# Designing a nanobody against SkfE

The target is SkfE, the bacterial ATP-binding protein involved in export of the SkfA peptide.

Target sequence: MLARLSNVTKRYGRTEGVHDLSLELYPGQAVGLLGLNGSGKTTTLKLLAGMLFPTQGRVEVLGRPPRDNRGQIAYLSDADNLYAWMTPADAERFMRGLYPDFSPRRYRELLDFLEVPRQGYRAMSRGQRARLRLAMVLAREARLFLLDEPLSGIDVISRDRILKSLVLEWREEACLVLSTHEVSEAEGIFERVLLLREGRLAMDALAEDLRAKGQSVKDAFIEVLS

The binder is a nanobody (VHH) of 124 residues. Starting sequence: QVQLVESGGGLVQAGGSLRLSCAASGFTIGNRLIGWYRQAPGKQRELVAAIAGDISIEYGDSVKGRFTISRGNAKNTVYLQMNSLSVEDTAVYYCARASRRGVFNLDPDDFDYWGQGTQVTVSS

The modelled site on SkfE is largely helical. It combines nonpolar residues, including L110, F113, L163, V167, L168 and I189, with charged ones such as R106, E109, K164 and E169. Loops contribute E141, W170, R171 and E172, among others.

All structures and outcomes here are computed, with nothing measured in an assay. Each design makes one or more swaps in the incumbent, the best design so far, and is compared with it. Residues are numbered sequentially along each chain, not by an antibody scheme.

## 1. R100Y

Could R100Y in CDR3 cost the binder some of its grip on the target?

Result: Yes, the predicted grip loosens greatly. In the incumbent, R100 forms a salt bridge with target E109, although it also lies near the like charge of target R106. Tyrosine is neutral and cannot keep that bridge, which may matter more than any relief from repulsion. The variant cannot be placed reliably on the target, so its contacts are unknown. R100 stays.

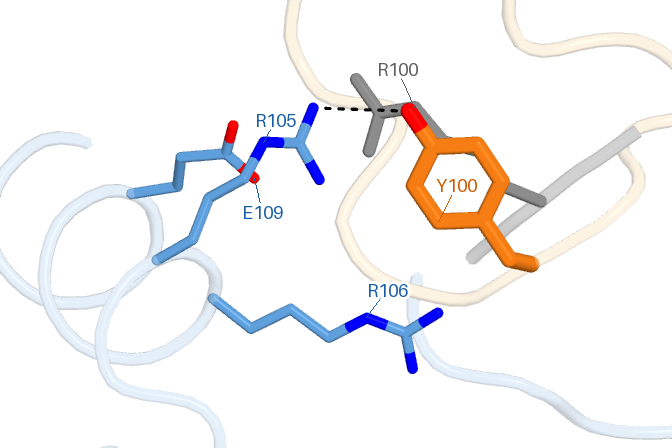
R100Y beside target R105, R106 and E109, with the old side chain in gray, the new one in orange and target residues in blue. These views use one predicted model apiece and draw its polar contacts as dashes; the description keeps to bonds found in a majority of the models.

## 2. R32K

Is there reason to worry that R32K in CDR1 might wreck binding?

Result: No, predicted binding is about the same. R32 rests against target W170 and forms a salt bridge with target E172, and K32 does both too. A long, positively charged side chain of either kind seems to serve. With no clear gain, the incumbent keeps R32.

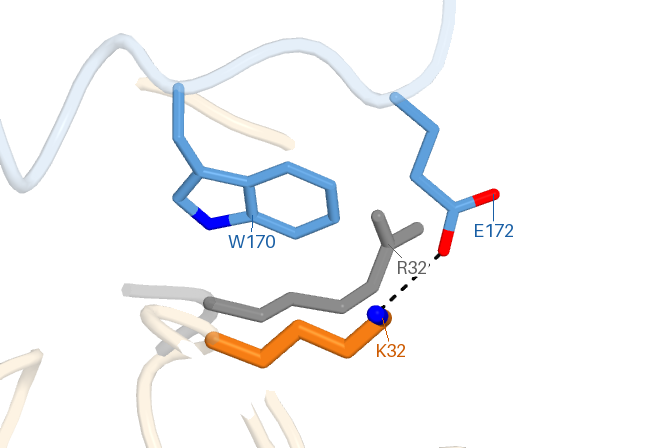
R32K with target W170 and E172.

## 3. G53S

Is G53S in CDR2 a good idea or a bad idea for binding?

Result: A bad idea by the prediction, as binding drops sharply. G53 only grazes target V167, and the serine variant has no dependable pose, so contacts do not explain the loss. Glycine may allow a backbone shape or close approach that serine hinders. G53 is retained.

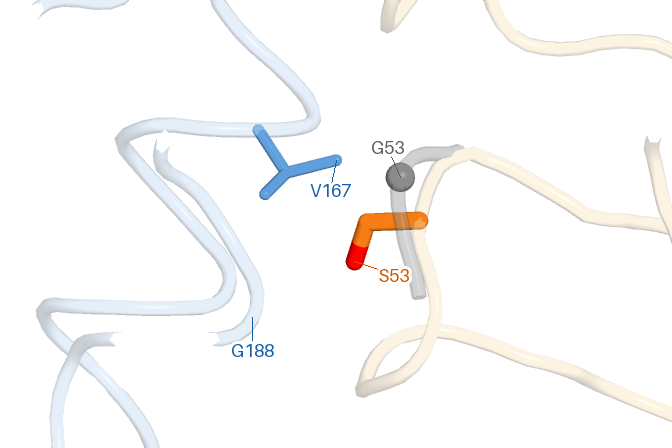
G53S near target V167 and G188.

## 4. S56G

Does S56G in CDR2 leave binding intact?

Result: No, it is predicted to impair binding severely. S56 makes only faint contact with target L168, and the variant's placement is too uncertain to interpret. Removing the side chain could make the loop more flexible or leave a gap against the target. The swap is dropped.

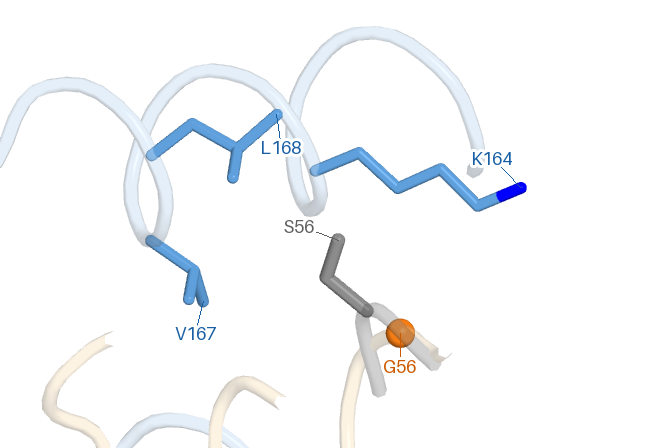
S56G alongside target K164, V167 and L168.

## 5. A52W

Would the CDR2 variant A52W outcompete the incumbent for the target?

Result: No, it would be expected to lose. A52 sits just within reach of target V167 and L168. Although these neighbors are nonpolar, tryptophan may be too bulky for the space beside them; there is no trustworthy pose to confirm this. A52 stays.

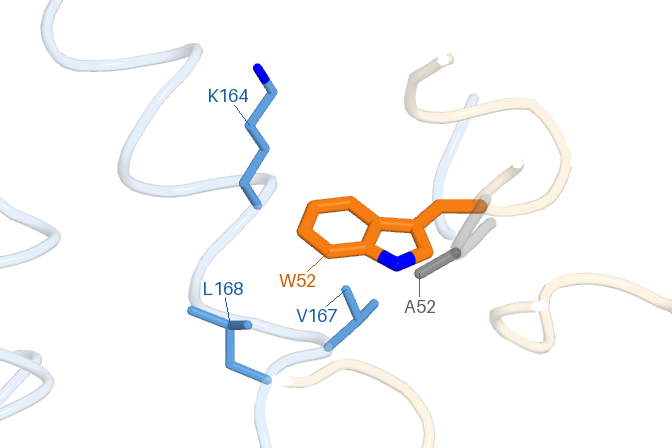
A52W with target K164, V167 and L168.

## 6. A52V/I55D/R101D

Could A52V/I55D/R101D, spanning CDR2 and CDR3, weaken the binder's hold?

Result: Yes, the computed hold is far weaker. Before the swaps, A52 skims the target, I55 lies against target L163, V167 and I189, and R101 forms salt bridges with target E141, E169 and E173.

No reliable arrangement emerges for the variant. In the old one, D55 would bring charge into a nonpolar patch and D101 would face acidic residues. Either could hurt, but the loss cannot be assigned to any one of the three swaps. None is kept.

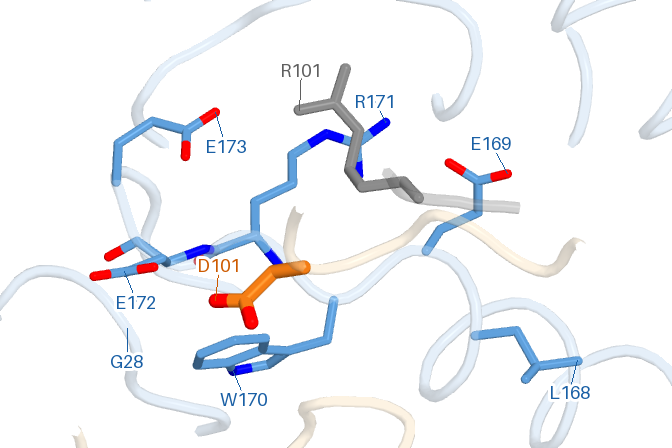
R101D, with the variant laid onto the earlier design's pose, near target residues including E169, R171, E172 and E173.

## 7. S56V

Should we worry that S56V in CDR2 might spoil binding?

Result: No, it is predicted to enhance binding. Where serine only brushes target L168, valine nestles against K164, V167 and L168. Its branched, nonpolar side chain probably suits this helix face, including the hydrocarbon stretch of the lysine. Together with the loss on S56G, this suggests that the position rewards filling the space. The S56V design becomes the incumbent.

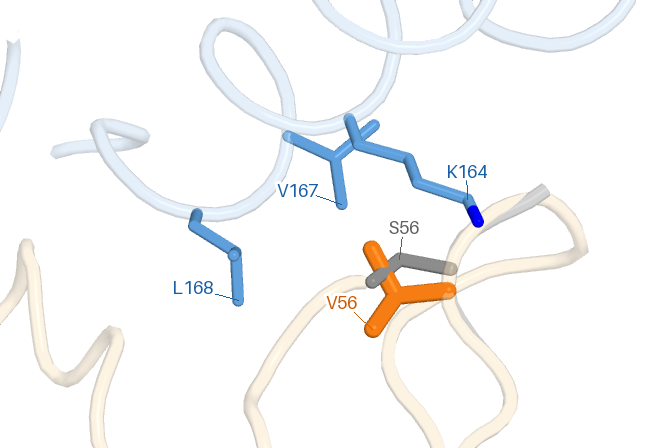
S56V beside target K164, V167 and L168.

## 8. L33W

L33W in CDR1: good idea or bad idea for binding?

Result: A bad idea, with a steep fall in predicted binding. L33 lies against target L168, a pairing of two aliphatic side chains. Tryptophan is also hydrophobic, but its broad, rigid ring may not fit. The variant yields no convincing pose in which to check this, and L33 stays.

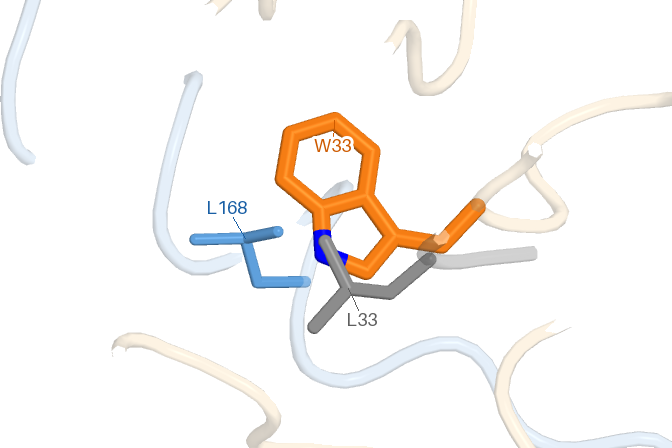
L33W with target L168.

## 9. N31L

Does binding survive N31L in CDR1?

Result: Yes, and it is predicted to improve. In the incumbent, N31 hydrogen-bonds to target E191. Leucine gives up that bond and instead packs against target W170 and E191. Nonpolar contact with the tryptophan ring plausibly outweighs the lost bond, even though binder F104 also loses its packing with target L110 and E169. N31L joins S56V in the incumbent.

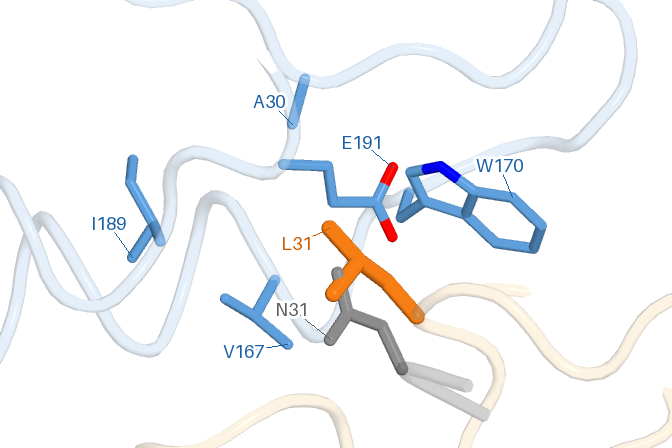
N31L among target A30, V167, W170, I189 and E191.

## 10. L31D

Would an L31D variant beat the incumbent to the target?

Result: No, it is predicted to lose by a wide margin. Leucine's packing with target W170 and E191 disappears, and aspartate puts a negative charge near E191. Lost packing and repulsion probably both contribute.

CDR2 contacts also shift. Binder A52 gains target V167 and binder I57 gains target K164, while binder I55 loses target L163 and binder V56 loses target K164 and V167. L31 is retained.

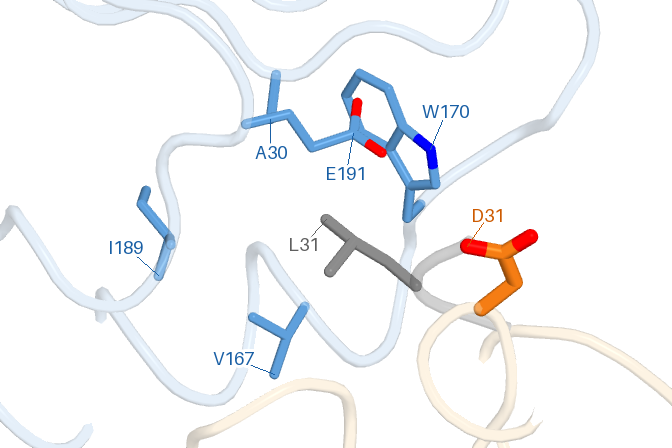
L31D among target A30, V167, W170, I189 and E191.

## 11. G30D/D54E/F104Y

Could G30D/D54E/F104Y, one swap in each CDR, cost the binder some grip?

Result: No, the modelled grip tightens. G30 hardly reaches target W170 and E191, whereas D30 rests against W170. Binder position 54 stays at the fringe, near target G188 and R211, with either acid.

F104 packs against target E109, F113 and L168. Y104 gives up E109, keeps the others, and adds L110 and E169, with a hydrogen bond to E169. A ring bearing a hydroxyl seems well suited to this nonpolar patch with an acidic edge, but this design does not separate the swaps. All three enter the incumbent.

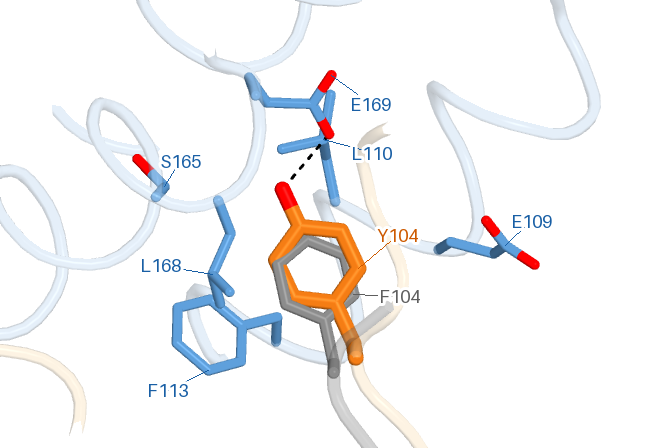
F104Y with target E109, L110, F113, S165, L168 and E169.

## 12. D30G

Is the reversal D30G in CDR1 a cause for worry about binding?

Result: No, it seems to leave predicted binding alone. Glycine loses the packing with target W170 and only grazes E191. Meanwhile, binder R101 gains hydrogen bonds with target R106 and L138, and binder R100 comes near the like charge of R106.

D30 thus looks dispensable, which points to F104Y, D54E or both as the source of the previous gain. The incumbent is unchanged and keeps D30.

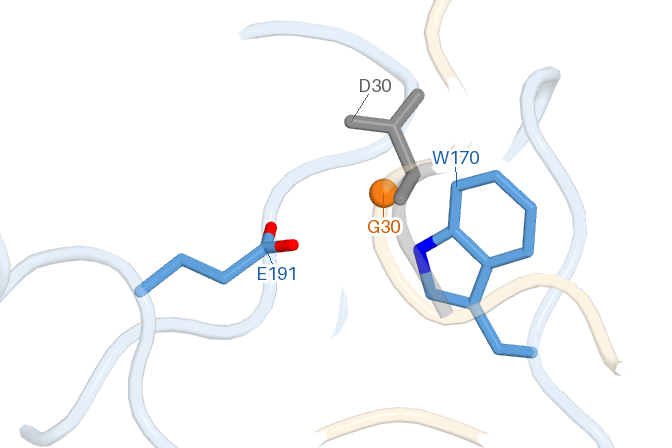
D30G near target W170 and E191.

## 13. Y104V

For binding, is Y104V in CDR3 a good move or a bad one?

Result: A bad one by the prediction; binding falls a long way. Y104 spans target L110, F113, L168 and E169 and hydrogen-bonds to E169. Valine has no hydroxyl and is probably too short to cover this surface, although the variant's position is too uncertain to show it. Y104 stays.

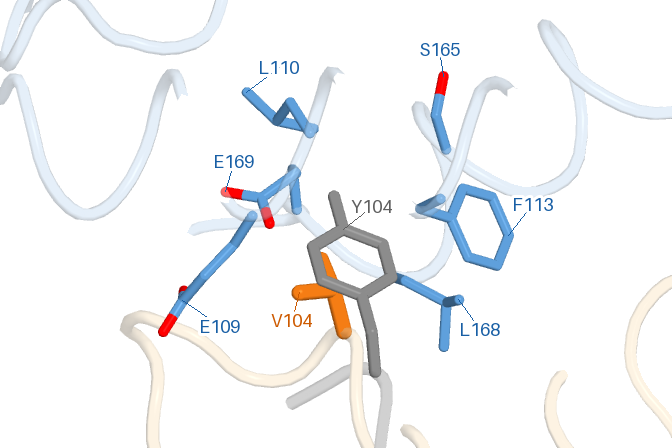
Y104V with target residues including L110, F113, L168 and E169.

## 14. G102R

Does G102R in CDR3 leave binding intact?

Result: No, computed binding is badly impaired. G102 makes a backbone-to-backbone hydrogen bond with target L168. R102 lacks that bond, forms salt bridges with target E109 and E169, and presses against the positively charged target R106.

Elsewhere, binder D30, L33 and V56 lose their packing with target W170, L168 and K164, respectively, while binder A52 and E54 gain contacts with target V167 and G188. The long side chain appears to shift the binder at a cost that the new salt bridges do not repay. G102 is retained.

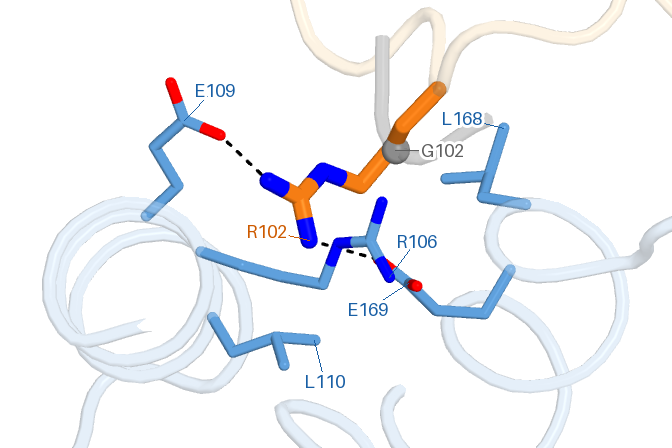
G102R with target R106, E109, L110, L168 and E169.

## The best design

The best design overall comes from design 11 and carries G30D/N31L/D54E/S56V/F104Y. It is predicted to bind far better than the start, and its interface is modelled with moderate confidence.

Final sequence: QVQLVESGGGLVQAGGSLRLSCAASGFTIDLRLIGWYRQAPGKQRELVAAIAGEIVIEYGDSVKGRFTISRGNAKNTVYLQMNSLSVEDTAVYYCARASRRGVYNLDPDDFDYWGQGTQVTVSS

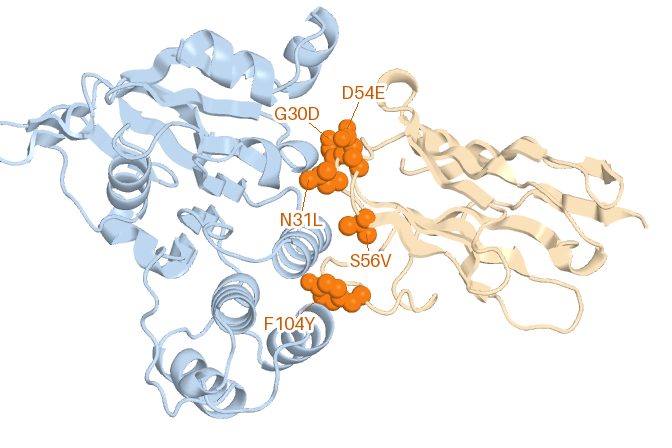
The whole final complex, with the target in pale blue, the binder in pale orange and side chains that differ from the start as orange spheres.

## What SkfE wants from a binder

The predictions favor well-fitted nonpolar contact around target V167, L168 and W170. On the binder, that means leucine at 31 and 33, valine at 56 and probably isoleucine at 55, which is never changed alone. Binder position 104 appears to need an aromatic ring to cover target L110, F113 and L168, with tyrosine also bonding to E169.

Around this core, the predictions favor positive binder residues facing target acids: arginine or lysine at 32 for E172, R100 for E109 and, less directly tested, R101 for E141 and E169. Binder position 30 accepts glycine or aspartate.

They favor keeping the binder's glycines at 53 and 102, and avoiding tryptophan at 33 or 52, glycine at 56, tyrosine at 100, valine at 104 and a negative charge at 31, next to target E191.